The target was a TM2 domain-containing protein from Candidatus Pullichristensenella, and the sequence used may represent just one domain of it. Its binding site was a largely hydrophobic helical surface, bordered by a polar loop near the N-terminus.

Target sequence: MEYMPKEKEQTKSKWLALFLAWACQLHLLYLGRPGEFFKRTLIGITLIGTLPWAYWWIRDIFQIATGKINQDANGVPLR

Starting minibinder, 76 residues: GIVVLRVKLILKAVKGADKIAKDEDDNDKESVKNVKKYALPAIIILTKEGKDLGLLSDDEVEVAEKAIEELKELAQ

Backbone model:
């Protein structure tokens, strides 16, 4: 039972989020957005859907790297 | 194909995240557990839909099914 991090705001790894984002947008699962992940995944199976999927992929990588995405779905900050 | 590459990349990424989380605090371990929880049905669905749409060869289906089994082991 670990309580010291629970007394302070918990954080998530920016680098792990970037790694997962690069690897098929898995950052959505890491950051607590599984519905969006599945929606994008199903869209990306189609030939036409590949275009918006690739756009979201590149956009989210830049947004994490530049700090525009700096919290998960629950407000937990990225360190 | 692209479908099997996505399946393989998902498995590889989950393996990497699992290894990284073993050295992290409890929040990252729990978050990576959630990644594993949802990644398993994701590759199952990708494999099934890819097969139904004719996007996977017989060899690629076998590779994807092995990836599903590996991820099941990780998600335990």

Every structure and binding outcome described here was predicted by computation, and none was measured.

The starting binder laid two helices against the site. On the first, Arg6, Leu9 and Ile10 gathered around target Cys24. On the second, Val35, Tyr38, Ala42 and Leu46 followed the target surface from Leu29 to Ile45. In the connecting loop, Asp28 formed a hydrogen bond with target Tyr30.

The first mutant modified the binder through R6H, L9M and D28Q, and its predicted affinity rose. Arg6 had rested against target Cys24 and Trp53 and hydrogen-bonded to the backbone of Gly44, whereas His6 lay against Cys24 and Ile45. Met9 kept the leucine's partners, target Ala23 and Cys24. Gln28 retained the bond to target Tyr30 and added bonds to the backbone of Thr11 and Ser13, as a longer side chain that both donates and accepts hydrogen bonds can. Binder Ile2 and Val3 also reached target Ile45, while a few contacts elsewhere lapsed. No single replacement could be credited from this comparison, and all three passed into the working design.

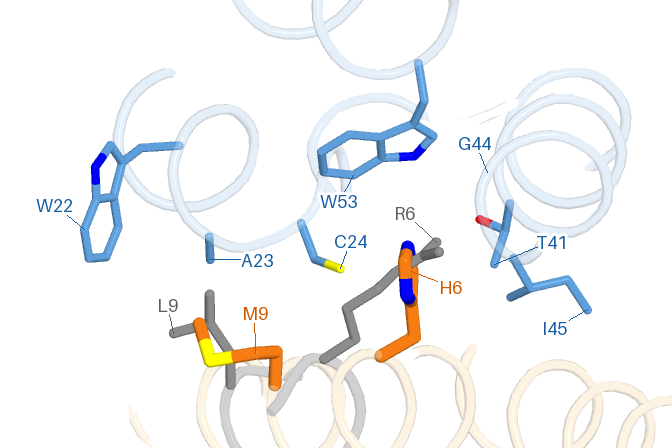
R6H and L9M near target Ala23, Cys24, Ile45 and Trp53, with old side chains in gray, new ones in orange and target residues in blue. Only one of the repeated predictions is pictured each time, with dashes for its possible hydrogen bonds; some don't hold up in repeat predictions, and the text doesn't count them.

For A13V, A17P and V32A together, the predicted outcome was a large loss of affinity. Ala13 and Ala17 in the first helix had only grazed the region around target Phe19 and Leu20, and Val32 in the second had grazed target Leu16. The mutant could not be placed reliably on the target. Proline lacks the backbone hydrogen that a helix needs, which made it a plausible but unproven culprit.

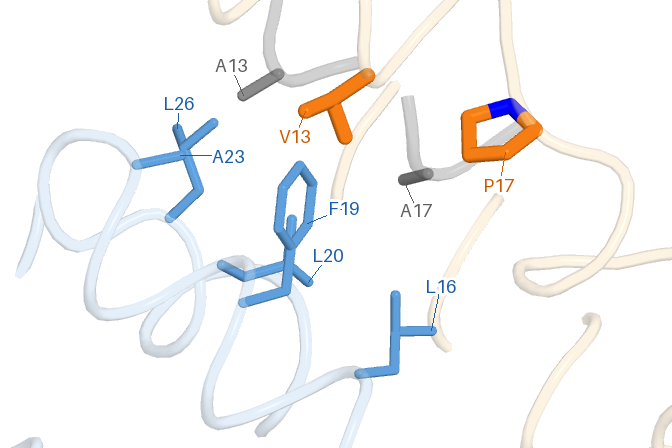
A13V and A17P beside target Leu16, Phe19, Leu20 and Ala23.

The mutant carrying I10L, S31N and L46K was modelled as a severely compromised binder. Ile10 had touched target Cys24, Leu26 and Phe37, but leucine kept only Leu26. Asn31 stayed against target Tyr30, as serine had. Lys46 largely withdrew from target Thr41 and Ile45, which Leu46 had covered, and binder Ile2, Val3 and His6 lost target Ile45 too. Thinner hydrophobic packing along both helices probably contributed.

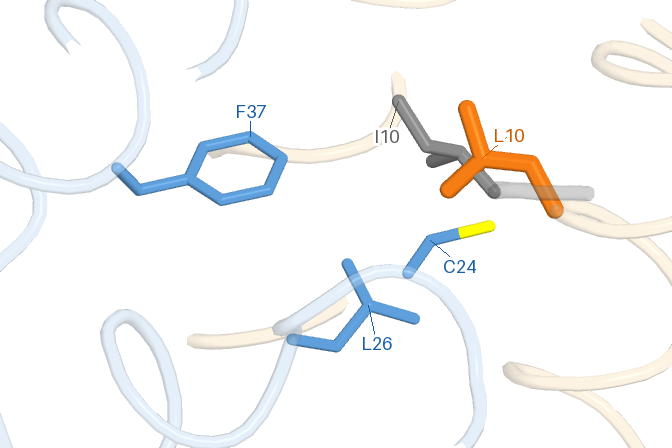
I10L among target Cys24, Leu26 and Phe37.

Engineered into the working design, N27Q and S31I greatly loosened predicted binding. In the binder's loop, Asn27 had leaned on target Gln10, while Gln27 hydrogen-bonded to the backbone of target Glu9. Ile31 kept the serine's contact with target Tyr30 and added Lys12. These contacts did not explain so large a decline.

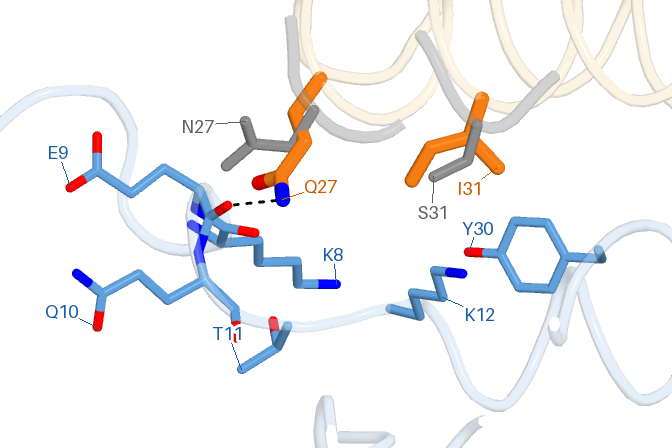
N27Q and S31I near target Glu9, Gln10, Lys12 and Tyr30.

Computed binding strength for H6Y was lower than for the working design. Histidine had touched target Cys24 and Ile45. Tyrosine lay against target Cys24, Thr41 and Trp53 and hydrogen-bonded to Thr41 and Trp53. However, binder Ile2 lost target Ile45, and binder Ile10 lost target Phe37. The larger ring may have gained its local interactions at the expense of the rest of the helix.

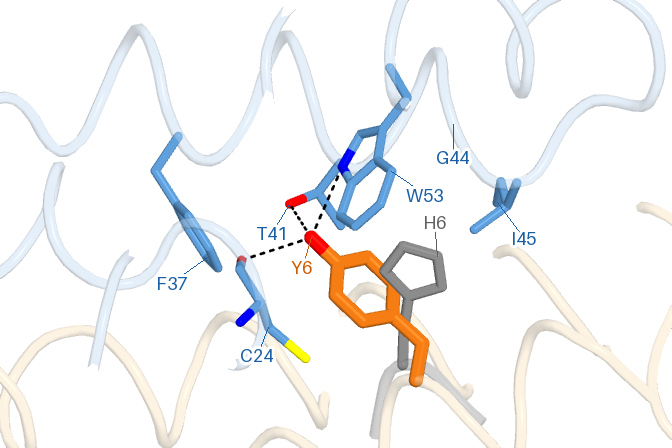
H6Y among target Cys24, Thr41, Ile45 and Trp53.

When the binder was modified through V35Y, its predicted affinity fell sharply. Val35 in the second helix had nestled against target Leu29 and Tyr30, and with tyrosine no dependable bound arrangement emerged. A space suited to a compact, branched side chain probably could not hold an aromatic ring.

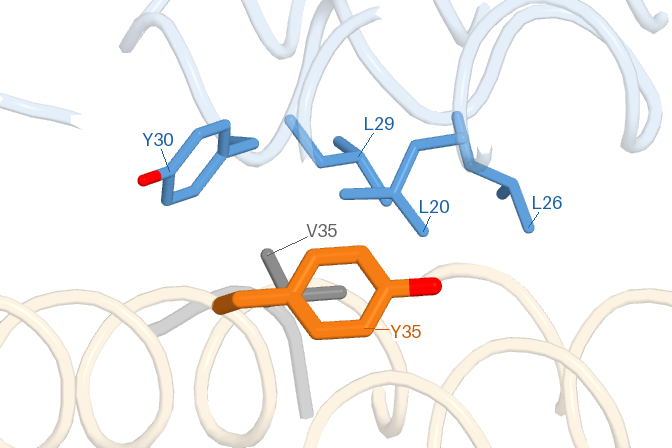
V35Y beside target Leu26, Leu29 and Tyr30.

For A13L with Q28V, the prediction was a steep loss of affinity. Ala13 had sat at the margin of target Phe19, Leu20, Ala23 and Leu26, while Gln28 had bonded to target Thr11, Ser13 and Tyr30. The new complex was too uncertain to interpret. A valine side chain cannot form those hydrogen bonds, and leucine may have crowded the first helix, so either replacement could have contributed.

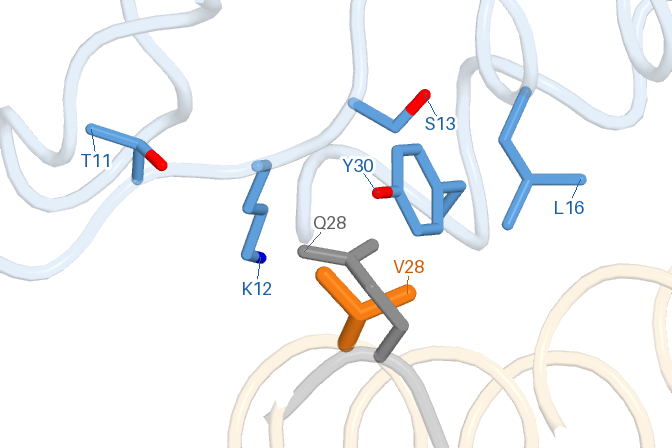
Q28V near target Thr11, Ser13 and Tyr30.

The mutant combining S31L, V35I and Y38F behaved in the calculations as a much poorer binder. The original residues had lined the second helix opposite target Leu29, Tyr30 and Pro34, and their successors gave no trustworthy placement. Extra bulk at binder positions 31 and 35 might have crowded target Tyr30, although the effects were not separated.

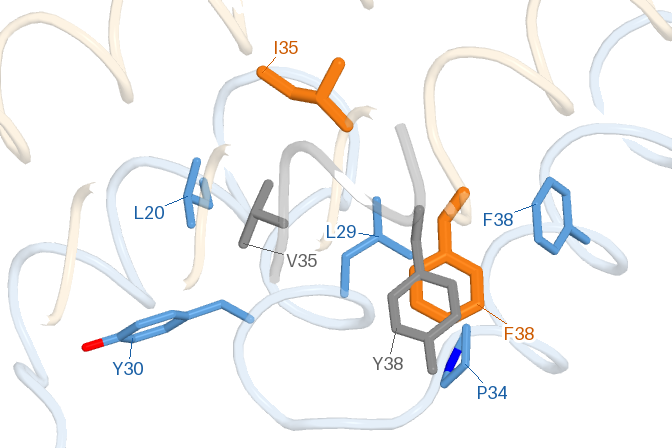
Y38F and V35I opposite target Leu29, Tyr30 and Pro34.

Introduced alone, Y38K tightened predicted binding. Lysine lay against target Leu29 and Pro34 just as tyrosine had, and binder Met9 lost its contact with target Cys24. Lysine can pack with its hydrocarbon stem while leaving its charge in water, which may have suited this spot, but the contacts themselves did not explain the gain. Lys38 joined the working design.

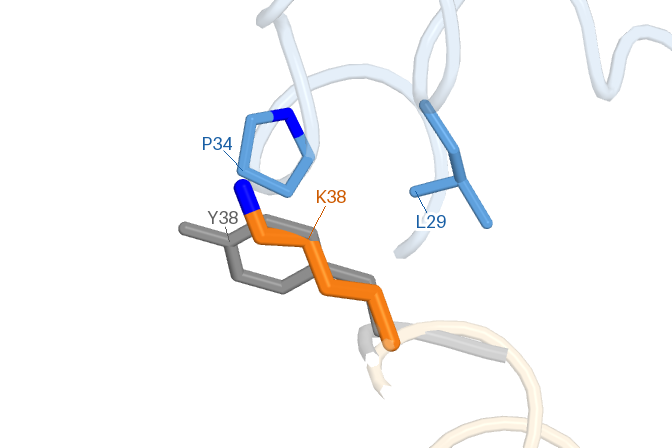
Y38K beside target Leu29 and Pro34.

With H6Y and K38V, modelled binding appeared weaker than for the working design. His6, which now rested on target Trp53, gave way to a tyrosine that also touched and hydrogen-bonded to target Thr41 and Cys24, the latter through its backbone. Val38 kept target Leu29 but exchanged target Pro34 for Phe38. As with H6Y alone, binder Ile2 lost target Ile45, suggesting a recurring cost of the larger ring.

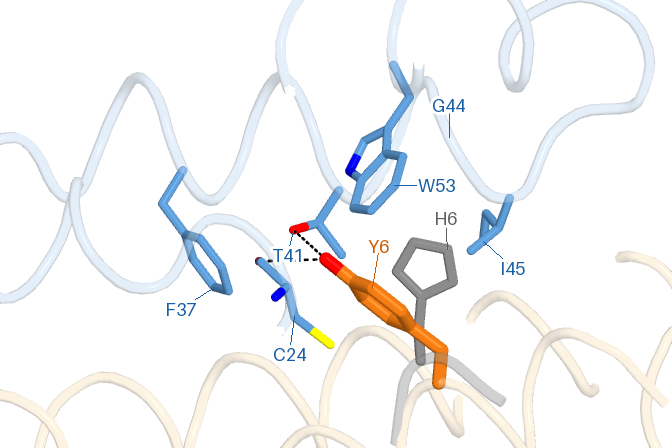
H6Y near target Cys24, Thr41 and Trp53.

The binder was next altered through A13R, E49Y and L55V, and its expected affinity fell. Arg13 reached much farther than alanine, lying along target Phe19, Trp22, Ala23 and Leu26 and bonding to the Phe19 backbone. Tyr49 settled on target Leu42, which glutamate had only skimmed, while loop residue Val55 gave up the leucine's faint contact with target Ile45. Binder Met9 and Ala17 gained contacts as well, so the decline had no evident explanation at the interface.

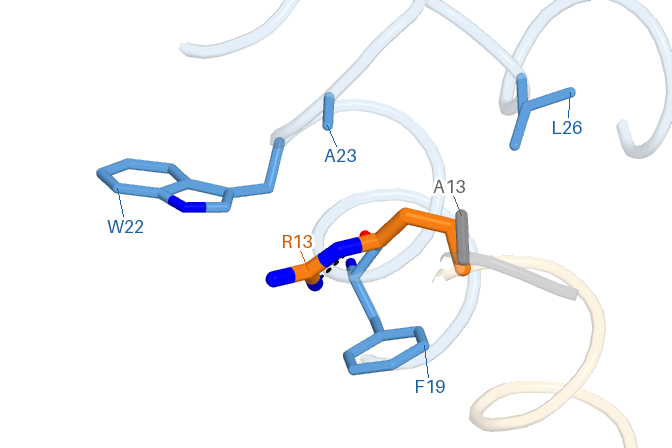
A13R beside target Phe19, Trp22, Ala23 and Leu26.

For K38F, the predicted outcome was a loss of affinity. Phenylalanine kept the lysine's partners, target Leu29 and Pro34, and binder Met9 regained target Cys24. Lysine had thus outperformed both tyrosine and phenylalanine against the same partners, hinting that its charge or flexibility mattered more than aromatic surface.

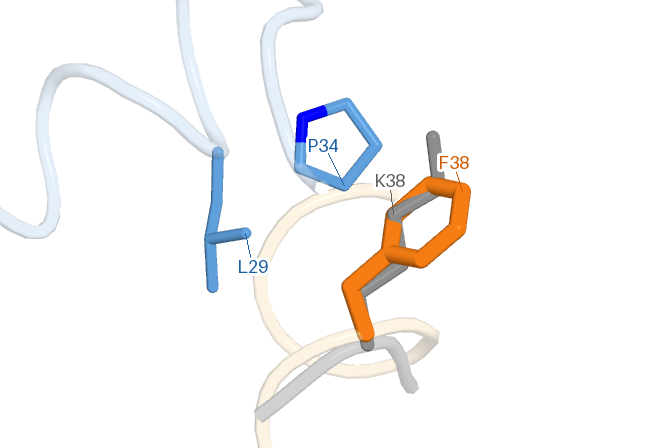
K38F next to target Leu29 and Pro34.

The Q28D mutant was modelled as a weaker binder. Restoring the starting aspartate preserved the hydrogen bond to target Tyr30 but removed the glutamine's bond to the Thr11 backbone and its contact with Lys12. This reversal isolated one of the first mutant's replacements and supported a real contribution from Gln28 to the prediction, probably because its longer, neutral amide could bridge to the target's loop.

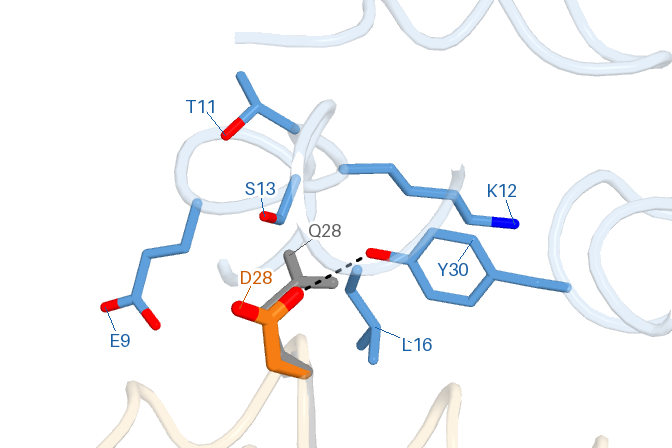
Q28D near target Thr11, Lys12 and Tyr30.

Built into the working design, H6R, M9I and I20V loosened computed binding. Arg6 kept target Trp53 and recovered Cys24 and the bond to the Gly44 backbone, while Ile9 sat more closely on target Ala23 and Cys24 than methionine had. Ile20, late in the first helix, had fitted against target Trp15, Leu16 and Phe19, but the shorter valine made no lasting contact. That loss, along with the departure of binder Ile2 from target Ile45, may have outweighed the gains here and elsewhere.

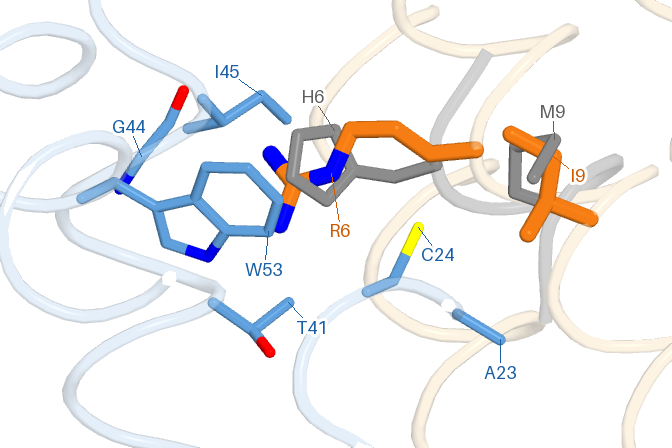
H6R and M9I near target Ala23, Cys24, Gly44 and Trp53.

Predicted binding strength for E49K seemed about level with the working design. Both glutamate and lysine merely brushed target Leu42 and Ile45 from the end of the second helix, so charge appeared to matter little there. The replacement was not kept.

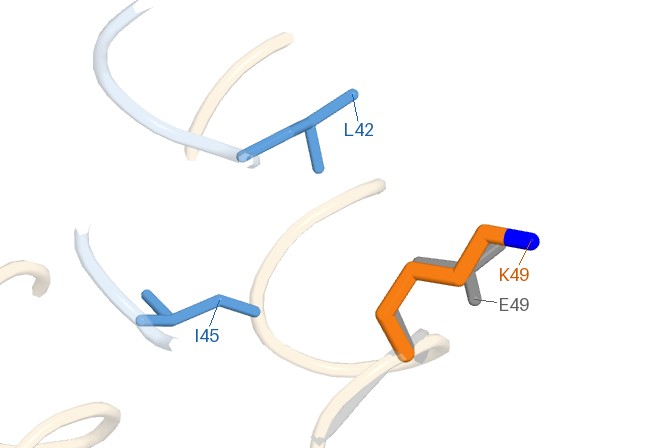
E49K beside target Leu42 and Ile45.

Modified through I10V, E24M and E49R, the binder held roughly steady in predicted affinity. Val10 kept target Cys24 but lost Phe37. In the binder's loop, Met24 lay against target Ser13 and Leu16, where glutamate had scarcely reached Ser13, and Arg49 made firmer contact with target Leu42. Gains and losses may have cancelled, and the working design stayed unchanged.

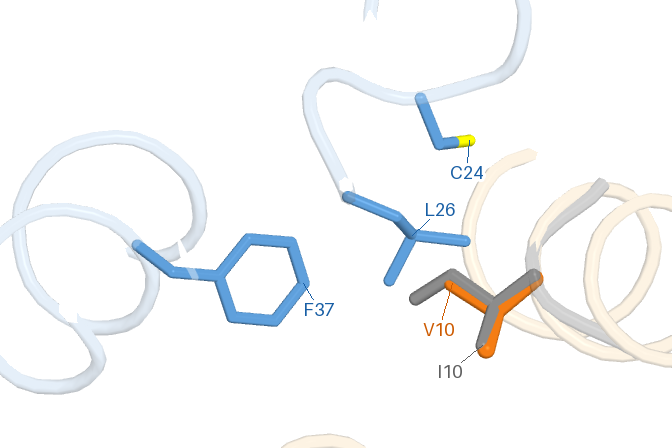
I10V among target Cys24, Leu26 and Phe37.

For V35A, A42N and L46Q, all in the second helix, the computed result was reduced affinity. Ala35 retained target Leu29 but lost Tyr30. Asn42 kept the alanine's contacts with target Phe37 and Phe38 and added a hydrogen bond to Thr41, while Gln46 stayed on target Thr41 and Ile45. Burying amides against a greasy surface costs them their bonds to water, and that penalty or the smaller residue 35 could have been responsible.

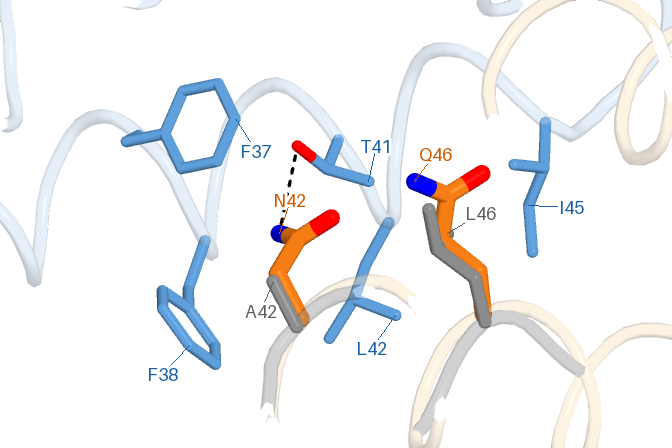
A42N and L46Q opposite target Phe37, Phe38, Thr41 and Ile45.

The mutant with D26V and V63I behaved as an improved binder in the predictions. Loop residue Asp26 had made no persistent contact, and valine only approached target Glu9 and Thr11. Position 63, in the binder's third helix, had no stable partner on the target before or after. Binder Glu24 gained target Ser13 and binder Gln28 gained target Leu16, while binder Ile45 lost target Phe38. Removing a negative charge near target Glu9 may have helped the loop settle, though an effect of Ile63 on the fold was also possible. Both replacements were carried forward.

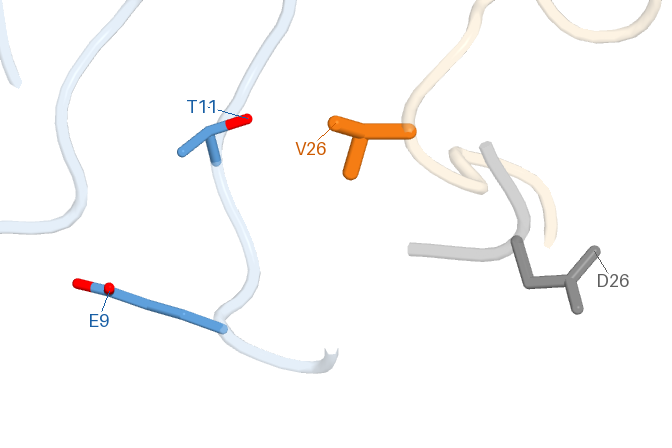
D26V near target Glu9 and Thr11, with the old binder laid onto the new pose.

Engineered into this working design, I10L, V35A and K38H greatly weakened predicted binding. Ile10 had touched target Cys24 and Leu26, while Val35 and Lys38 had together covered target Leu29, Tyr30 and Pro34. No reliable complex emerged, perhaps because packing on both helices was disturbed at once.

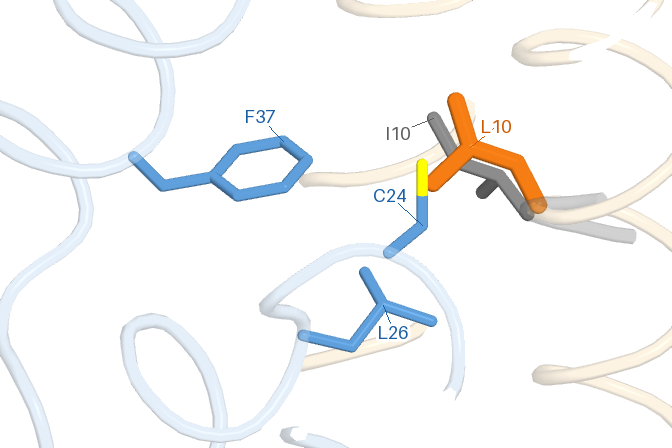
I10L beside target Cys24, Leu26 and Phe37.

The best design overall carried R6H, L9M, D26V, D28Q, Y38K and V63I. Its interface was modelled with confidence, and it was predicted to bind far better than the starting design.

Final sequence: GIVVLHVKMILKAVKGADKIAKDEDVNQKESVKNVKKKALPAIIILTKEGKDLGLLSDDEVEIAEKAIEELKELAQ

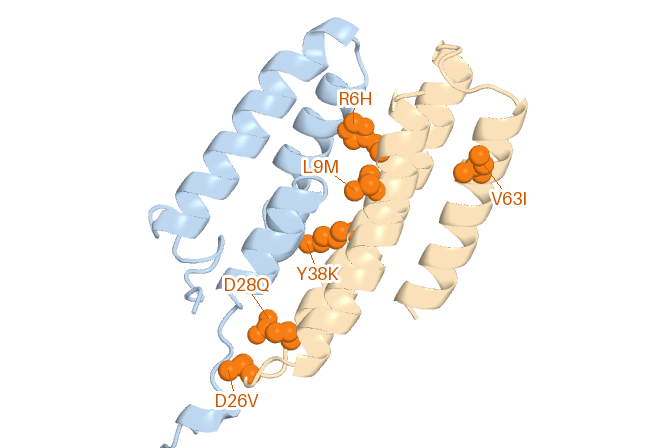
The whole final complex, with the target in pale blue, the binder in pale orange and side chains that differ from the start as orange spheres.

The predictions favored a binder with closely fitted, mostly hydrophobic contacts along two helices and a polar anchor between them. On the first helix, Ile2, Val3 and His6 covered target Ile45, Ile10 met target Cys24 and Leu26, and Ile20 reached target Trp15, Leu16 and Phe19. In the loop, glutamine was preferred to aspartate at position 28, linking target Tyr30 to the Thr11 backbone, with binder Glu24 bonding to target Ser13 nearby. Val26 and Ile63 were favored as a pair. On the second helix, the preferred pattern was compact Ser31 and Val35 beside target Tyr30, flexible Lys38 over target Leu29 and Pro34, small Ala42 against target Phe37 and Phe38, and nonpolar Leu46 on target Thr41 and Ile45. Binder position 49 accepted either charge.

Single replacements argued against tyrosine at binder positions 6 and 35, and against tyrosine or phenylalanine at 38. With less certainty, since they came in combinations, the predictions also disfavored proline in the first helix, leucine at 10, larger residues at 13 and 31, shorter ones at 20 and 35, and polar ones at 42 and 46. Extra contacts alone were a poor guide, particularly when existing packing was lost elsewhere.